# Reading a nanobody interface, one candidate at a time

The starting design is a 121-residue nanobody that lays its CDR3 loop along the target, a DUF3456 domain-containing protein from Lymnaeoidea (possibly one domain of it).

Target: MNCKVVIILFLVNFTVMHAQRKKDLNEEELAKLKEQTGIDPNEVSDDAIILSPPKLTEEDEGSKFMPEAYRCDACRSMSYLFVQKFTKAEVKKKGAKLSYVEILETVEELCHDEFKEIGVKNVLGHNRFSGPGLNTAQMSGMVDAGGVWKNRMQKLCEELVGEFEEDGIYAMWDDPEMSFEADLCSSYCRNQRRANTEL

Starting design: QVQLVETGGGSVQAGDSLTLSCAASERLSNINILGWYRQVPGKEREPVAALNVATGATNYADSVEGRFTISRDNAKNTMYLRMSSLKPEDTAVYYCAALVEVAPDIAILYWGQGTQVTVSS

Folding the sequences together gives this model.
């Protein structure tokens, strides 16, 4: 199955959607497509998806900390990364539990990770956090993955460590009676649940 | 993760030329689109130039067409922006960008930290 994607470094702000089908573009937008990409619109199927970067707010671009709108999803992505790191570390030990020192090293390694492919994507007209383990990462769109998101993830990791401590996070993950993501991220995701209720 | 480092910025007079460089931590053949953006404080970043790595096709913002040229050197993992006939309105922080397709409908846009270009009248 071939899904043609036209990836555009946007030169003009005519459209706020991050992904559009070619057939939904007017003549001016098609002319801009050819100008911006060098791609002949007649060589692209009507169902081809055109990607553009999300429009970031001043807070999105400038804040040293994770903006409030993204804190829940960022924590959920962090919980997924913790699962990956702890699982990998235990596999290296043939399933044995980590020592205290190994827990500290594993958590420190995660907090200084590169946080690949983390950033903001426009999903259905709204800026959403995109990162490993999230459904938003699997949705069509272009992720703005500037260096600020890495630092924000590091600070969020440090906040979680400050709240629960490294061995507390490991114990939470290791406890079969706990829901790791939900328990780790409860304070971060509480506001999101209230927002949904008020719709 | 693609890391990008811009160099070559500086202060020049109107009418002068300047060439910016962007070193990538990845082979350029692993990147789908190479580009340059610029930003004046208080305004949104705006695209300046882009290069499709597979086809070699280029495009430019109207304001720089005919004056700026994007190019690359695959052996050095470096792309360039040659700017000629510079105007005071070209004063901005210039960012290089790399777009990587990770799925048919999902792409990731990486940025450098930027380099200042100042054009005095």
């Amino acid at each position: 199955m071939n899904c043609k994607v036209v990836i555009i470094l946007f030169l003009v702000n005519f459209t706020v959607m991050h992904a559009q089908r070619k057939k939904d573009l007017n003549e001016e937008e098609l002319a801009k497509l050819k100008e911006q990409t060098g791609i002949d619109p007649n060589e692209v199927s009507d169902d081809a998806i055109i990607l553009s970067p999300p429009k970031l707010t001043e807070e999105d671009e400038g804040s040293k900390f994770m903006p409030e709108a993204y804190r829940c999803d960022a924590c959920r992505s962090m919980s997924y990364l913790f699962v990956q790191k702890f699982t990998k570390a235990e596999v290296k030990k043939k399933g044995a539990k980590l020592s205290y020192v190994e827990i500290l090293e594993t958590v420190e390694e995660l907090c200084h990770d590169e946080f690949k492919e983390i950033g903001v994507k426009n999903v259905l007209g709204h800026n959403r956090f995109s990162g490993p383990g999230l459904n938003t990462a699997q949705m069509s769109g272009m992720v703005d993955a500037g260096g600020v998101w890495k630092n924000r993830m590091q600070k969020l990791c440090e906040e979680l460590v400050g709240e629960f401590e490294e061995d507390g996070i490991y114990a939470m993950w290791d406890d079969p009676e706990m829901s790791f993501e939900a328990d780790l991220c409860s304070s971060y995701c509480r506001n999101q649940r209230r927002a949904n209720t008020e719709l | 993760q693609v890391q990008l480092v811009e160099t070559g910025g500086g202060s020049v007079q109107a009418g002068d030329s300047l060439t910016l460089s962007c070193a990538a931590s990845e082979r350029l053949s692993n990147i789908n689109i190479l580009g340059w953006y610029r930003q004046v404080p208080g305004k949104e970043r705006e695209p300046v130039a882009a290069l499709n790595v597979a086809t070699g096709a280029t495009n430019y913002a109207d304001s720089v067409e005919g004056r700026f040229t994007i190019s690359r050197d695959n052996a050095k993992n470096t792309m360039y922006l040659r700017m000629s006939s510079l105007k005071p309105e070209d004063t901005a922080v210039y960012y290089c960008a790399a777009l990587v397709e990770v799925a048919p409908d999902i792409a990731i846009l990486y940025w450098g930290q930027g380099t200042q270009v100042t054009v005095s009248s």

Numbering is sequential along each chain, not by an antibody scheme. Every structure and every effect on binding here is a computed prediction, not a measurement.

Binder residues D105, A107 and L109 form backbone hydrogen bonds with target G141, V143 and A145, like neighbouring strands in a sheet. Binder L99 and framework residues Y37 and P47 meet the target's hydrophobic stretch from I7 to L11. This design begins as the current lead.

## Candidate 1: N59->Q and D105->S

Binder N59 rests on target T37, while D105 contacts target I49 and hydrogen-bonds to S140 and G141. What follows from lengthening one and neutralising the other?

Result: The candidate scores about level with the current lead, which stays. In a shifted pose, Q59 bonds to the backbone of target Q36, and S105 keeps both hydrogen bonds, suggesting that they need no negative charge.

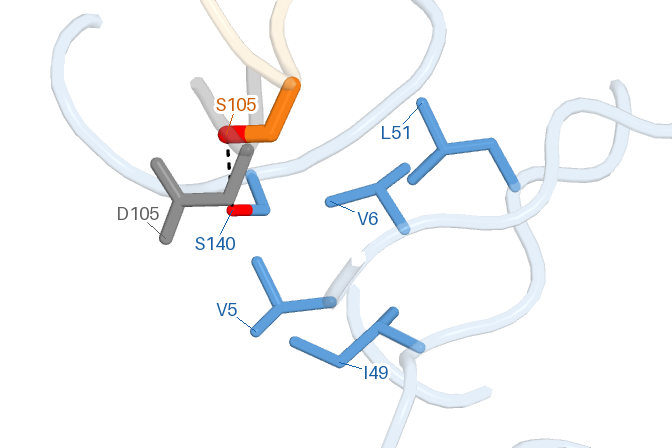
D105->S near target I49 and S140, with the old side chain gray, the new one orange and target residues blue. Only one of the repeated predictions is pictured each time, with dashes for its possible hydrogen bonds; the text counts only contacts that most of the models share.

## Candidate 2: I106->D and L109->Y

Binder I106 lies against target Q138 and M139, and L109 against M142. How do an acid and an aromatic ring fare here?

Result: The pair scores far below the current lead, with no reliable pose. Burying a charge or crowding the strand pairing could each be responsible.

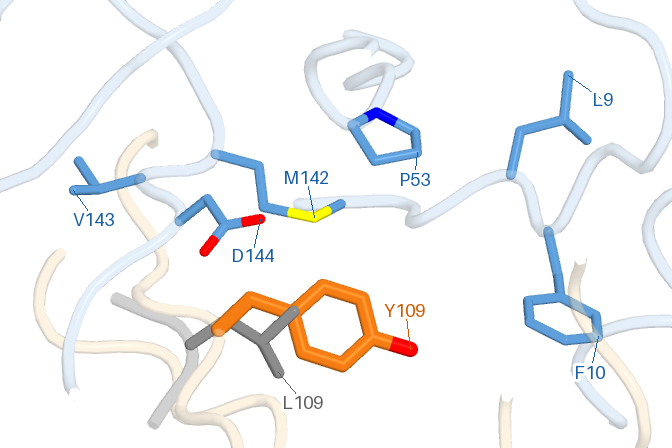
L109->Y near target L9, P53 and M142.

## Candidate 3: I106->Y

What if only binder I106, beside target Q138 and M139, becomes aromatic?

Result: This substitution is expected to hurt. Y106 leans on target K121 and V143 instead, and the pose moves. The ring is probably too bulky for isoleucine's place.

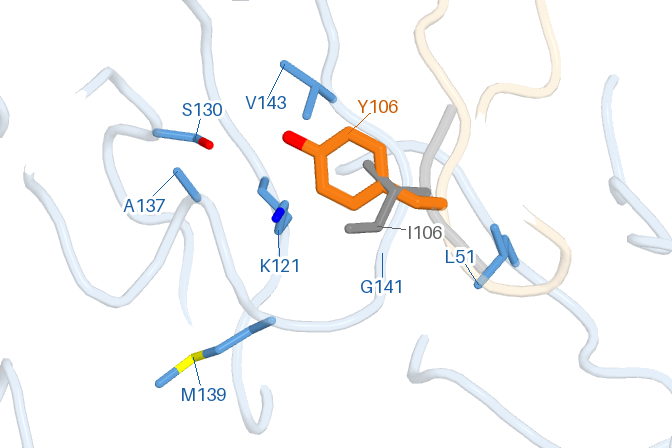
I106->Y near target K121, M139 and V143.

## Candidate 4: V102->A and I106->Y

Binder V102 only grazes target E117. Does trimming it alter the effect of tyrosine replacing I106?

Result: This candidate also scores below the current lead, and its placement is uncertain. Alanine offers no apparent rescue.

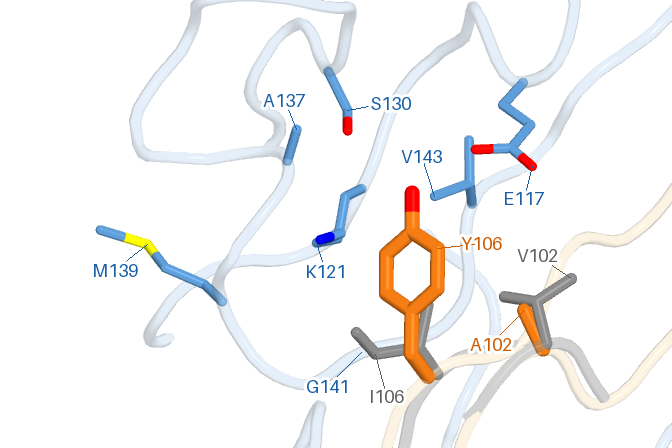
V102->A and I106->Y near target E117, K121 and M139.

## Candidate 5: I106->V and I108->L

Binder I106 touches target Q138 and M139, and I108 touches E117 and V143. What comes of shortening one and rebranching the other?

Result: The candidate scores far above the current lead and replaces it. V106 makes only glancing contacts, while L108 keeps the same partners. The pose shifts, bringing binder P47, N59 and Y60 against target Q36, I39 and G38, respectively, and ending a like-charge approach between binder D62 and target E35. Better overall seating may explain the gain, though neither substitution is isolated.

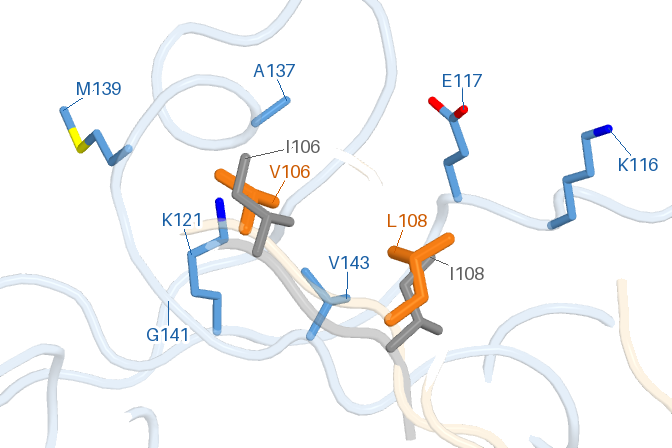
I106->V and I108->L near target E117, M139 and V143.

## Candidate 6: L34->Y and Y110->I

Binder L34 has no lasting target contact. Y110 covers target A145 and G146 and bonds to the backbone of K116. What happens when the tyrosine changes position?

Result: These substitutions are expected to hurt greatly, and no dependable pose emerges. Isoleucine lacks Y110's ring and hydroxyl, but Y34 could also disturb the nanobody itself.

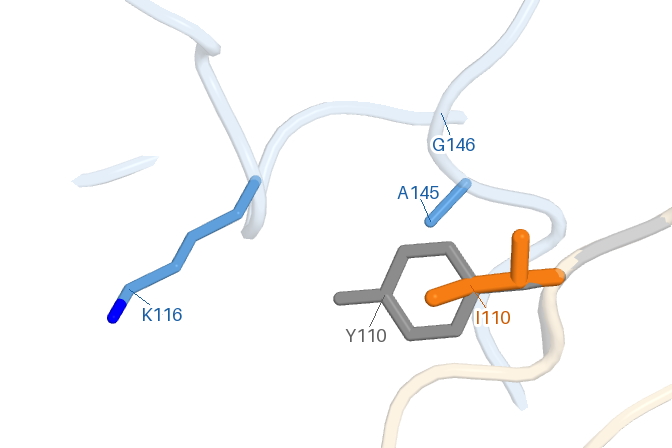
Y110->I, laid onto the earlier pose, near target K116, A145 and G146.

## Candidate 7: N59->F and L109->Y

Binder N59 now touches target I39, and L109 sits against P53 and M142. Is there room for two rings?

Result: The candidate scores far below the current lead, without a trustworthy pose. Both candidates carrying Y109 behave this way, which casts suspicion on its bulk, although each has a second substitution.

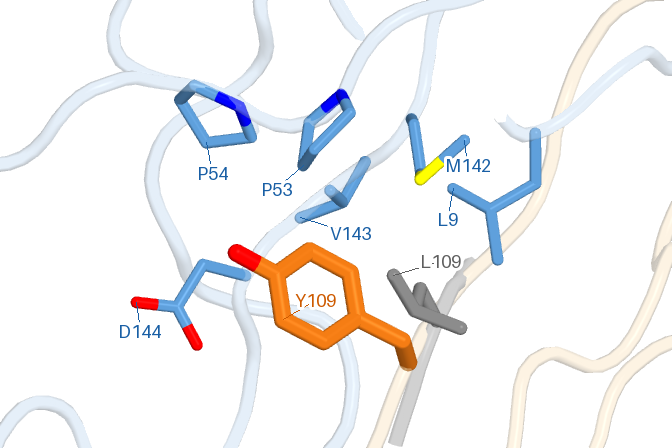
L109->Y near target P53, M142 and D144.

## Candidate 8: G35->L and D105->K

Binder G35 makes no consistent target contact, whereas D105 bonds to target S140 and G141. What do a larger side chain and a reversed charge do?

Result: The pair is expected to hurt badly and leaves the pose unresolved. Leucine may not fit glycine's space in the fold, or lysine may be too long beside target S140.

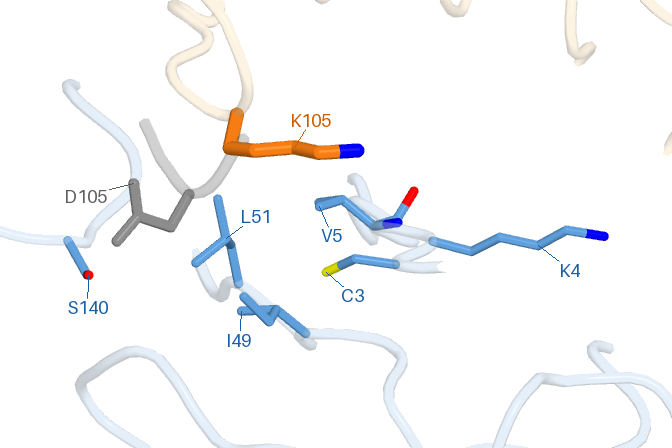
D105->K, laid onto the earlier pose, near target K4, I49 and S140.

## Candidate 9: E101->R

Binder E101 lies against target I7. How does a positive charge compare?

Result: Arginine scores far below the current lead. It contacts target V5 instead, and binder Y37 loses a hydrogen bond to the backbone of target F10. Its long, charged side chain may suit this hydrophobic stretch poorly, especially with target K4 nearby.

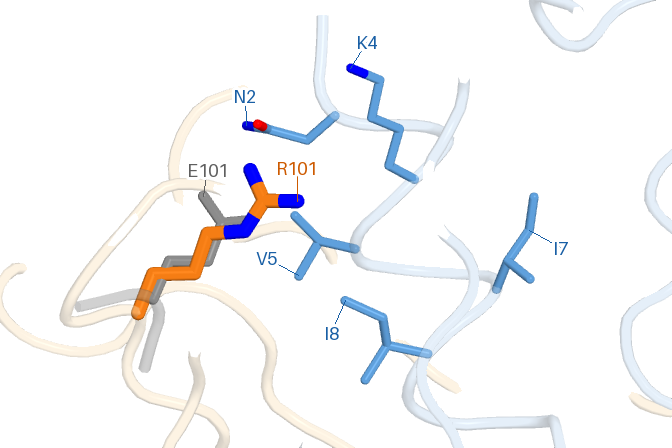
E101->R near target K4, V5 and I7.

## Candidate 10: L99->I

Binder L99 touches target I7 and M142. Does moving its branch point matter?

Result: The substitution is expected to help, and this candidate becomes the current lead. I99 keeps both partners and adds target L9. That closer hydrophobic fit seems to outweigh lost contacts from binder Q1 and Y37.

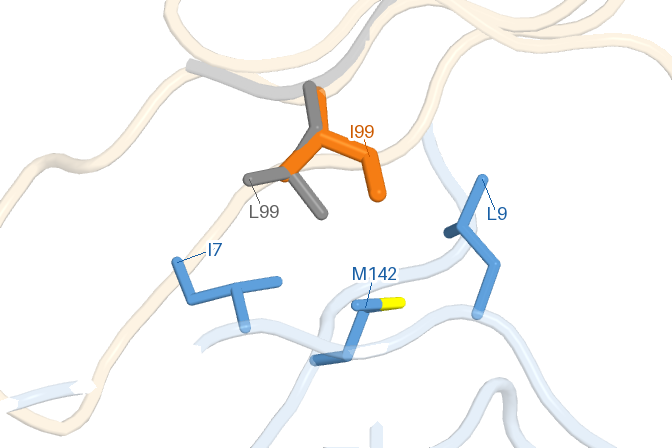
L99->I near target I7, L9 and M142.

## Candidate 11: E101->M and V106->I

In the current lead, binder E101 merely brushes target I7, and V106 sits loosely near Q138 and M139. What does more hydrophobic surface do?

Result: The candidate scores above the current lead and takes over. M101 settles against target I7, I106 regains Q138 and M139, and binder N59 bonds to the backbone of target T37. Either substitution could contribute by filling a loose spot.

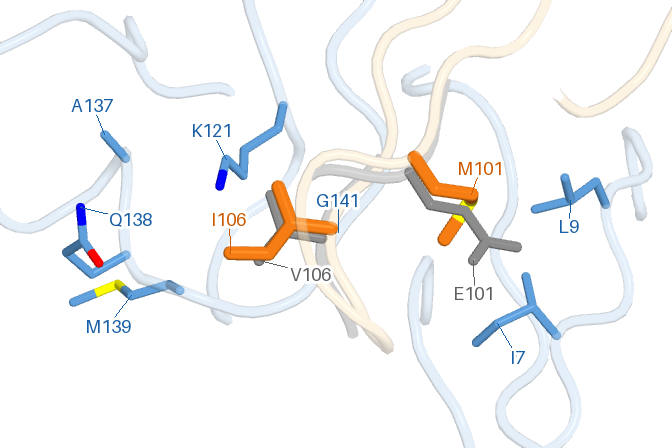
E101->M and V106->I near target I7, Q138 and M139.

## Candidate 12: V102->E and D105->I

Binder V102 skims target E117, while D105 touches I49 and bonds to S140 and G141. What if the first becomes acidic and the second hydrophobic?

Result: Together they are expected to hurt. The pose shifts, E102 sits close to the like charge of target E117, and I105 loses the S140 hydrogen bond while keeping the G141 one. Both changes are plausible costs.

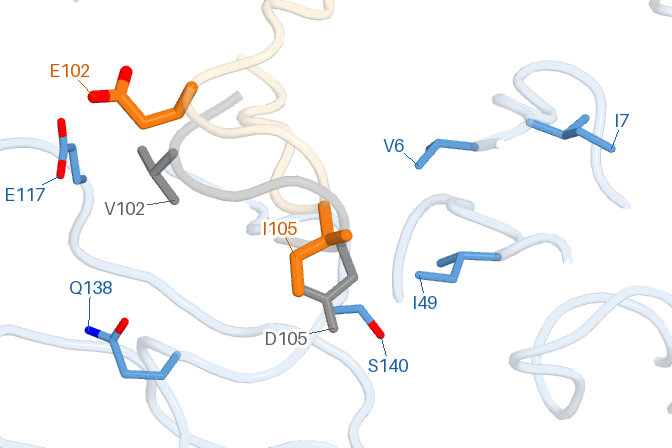
V102->E and D105->I near target I49, E117 and S140.

## Candidate 13: A107->K and L108->I

Binder A107 pairs with target G141 and V143 and touches M142. L108 contacts E117 and V143. How do lysine and isoleucine fare mid-strand?

Result: The candidate scores far below the current lead. CDR3 moves to another target strand, with K107 bonding to the backbone of L51 and I108 touching I50. Since the starting design holds the usual pairing with I108, lysine is the likelier disruption.

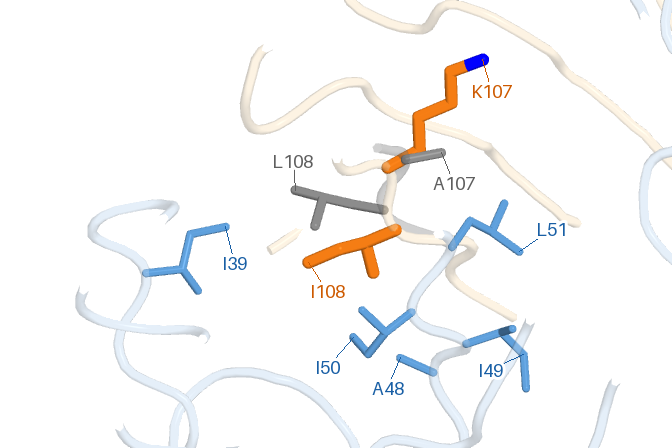
A107->K and L108->I near target I50 and L51, with the old binder laid onto the new pose.

## Candidate 14: I99->N and L108->I

Binder I99 now rests on target L9, and L108 on E117 and V143. What if a polar residue at 99 accompanies isoleucine at 108?

Result: The pair is expected to hurt severely. In a different pose, N99 hardly reaches target L51, and I108 meets V44 and I50. Losing a hydrophobic anchor at 99 may explain this, though I108 could share the blame.

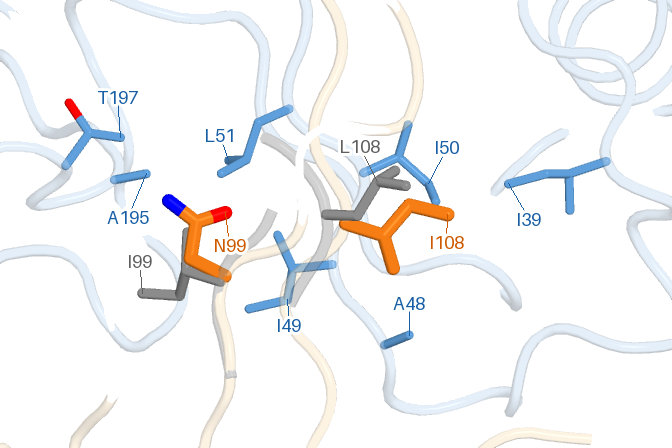
I99->N and L108->I near target I50 and L51, with the old binder laid onto the new pose.

## Candidate 15: D105->S and L109->E

Binder D105 bonds to target S140, and L109 lies against P53 and M142. What follows from moving the negative charge along the strand?

Result: This scores far below the current lead and yields no credible pose. Serine is tolerated in candidate 1, so a charge against hydrophobic target P53 and M142 is the more probable cause.

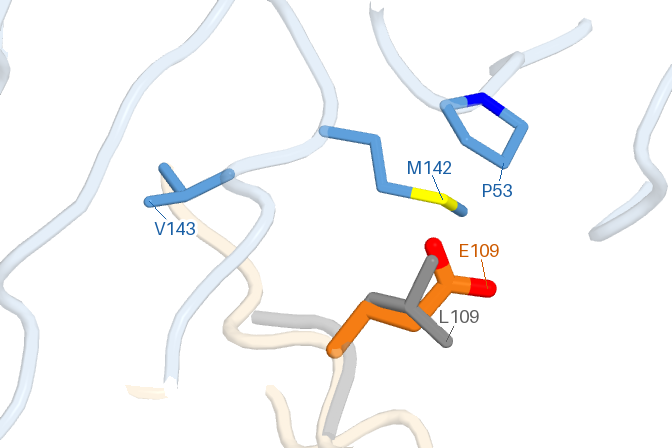
L109->E, laid onto the earlier pose, near target P53, M142 and V143.

## Candidate 16: I106->L and L109->I

Binder I106 touches target Q138 and M139, and L109 touches P53 and M142. Are the two isomers interchangeable?

Result: The predicted effect is roughly neutral, and the current lead stays. L106 sits more loosely, while I109 preserves leucine's packing and backbone bonds. Keeping size and hydrophobicity appears to be enough.

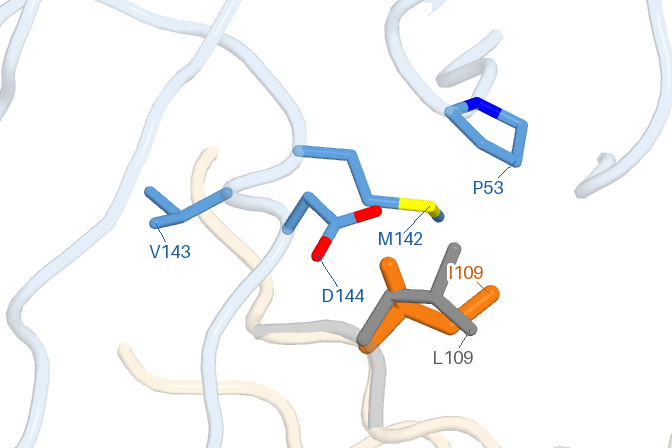
L109->I near target P53, M142 and V143.

## Candidate 17: E26->G and L108->P

Binder E26 has no regular target partner, and L108 contacts target E117 and V143. What do glycine and proline bring?

Result: The candidate scores far below the current lead. G26 remains out of contact, P108 only brushes target V143 and A145, and the pose shifts. Proline's constrained backbone probably distorts the paired strand.

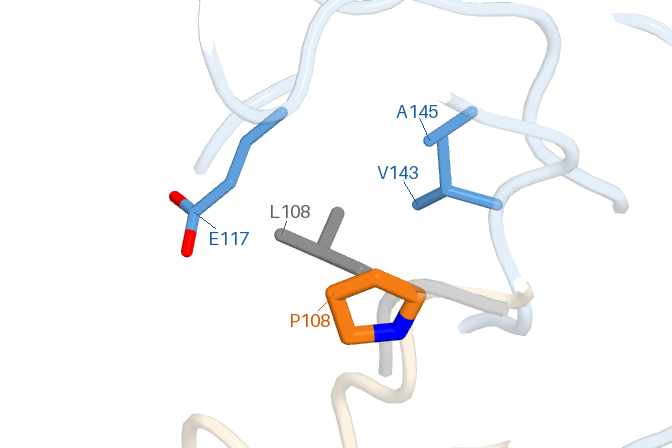
L108->P near target E117, V143 and A145.

## The final design

Candidate 11 is the best overall. It carries L99->I, E101->M and I108->L, with position 106 back at isoleucine. It scores far above the starting design, and its interface is predicted with confidence.

Final design: QVQLVETGGGSVQAGDSLTLSCAASERLSNINILGWYRQVPGKEREPVAALNVATGATNYADSVEGRFTISRDNAKNTMYLRMSSLKPEDTAVYYCAAIVMVAPDIALLYWGQGTQVTVSS

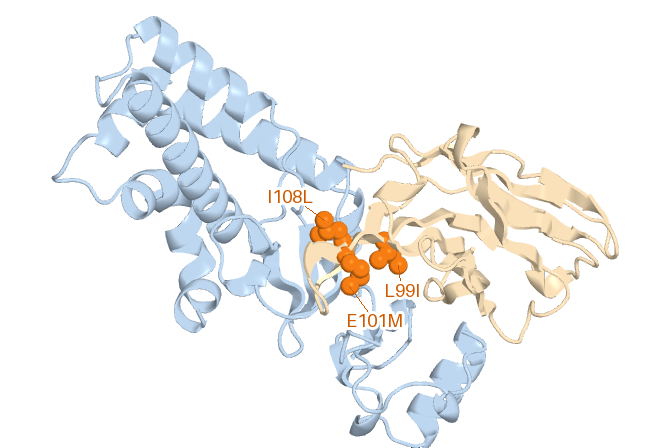
The final complex, with the target pale blue, the binder pale orange and side chains that differ from the start as orange spheres.

## What this target wants

The predictions favor a CDR3 whose positions 105, 107 and 109 pair through their backbones with target G141, V143 and A145. Along it, they favor a small hydrogen-bonding residue at 105, a medium aliphatic one at 106, alanine at 107, leucine at 108, leucine or isoleucine at 109, and tyrosine at 110. Hydrophobic binder I99 and M101 cover target L9 and I7. Binder residues 59 to 62 add a second patch along target K34 to I39, while binder E44 forms a salt bridge with target K55.

The clearest things to avoid are arginine at 101 and tyrosine at 106. Evidence from paired substitutions also argues against a polar residue at 99, an acid at 102 or 106, lysine at 107, proline at 108, and a ring or charge at 109.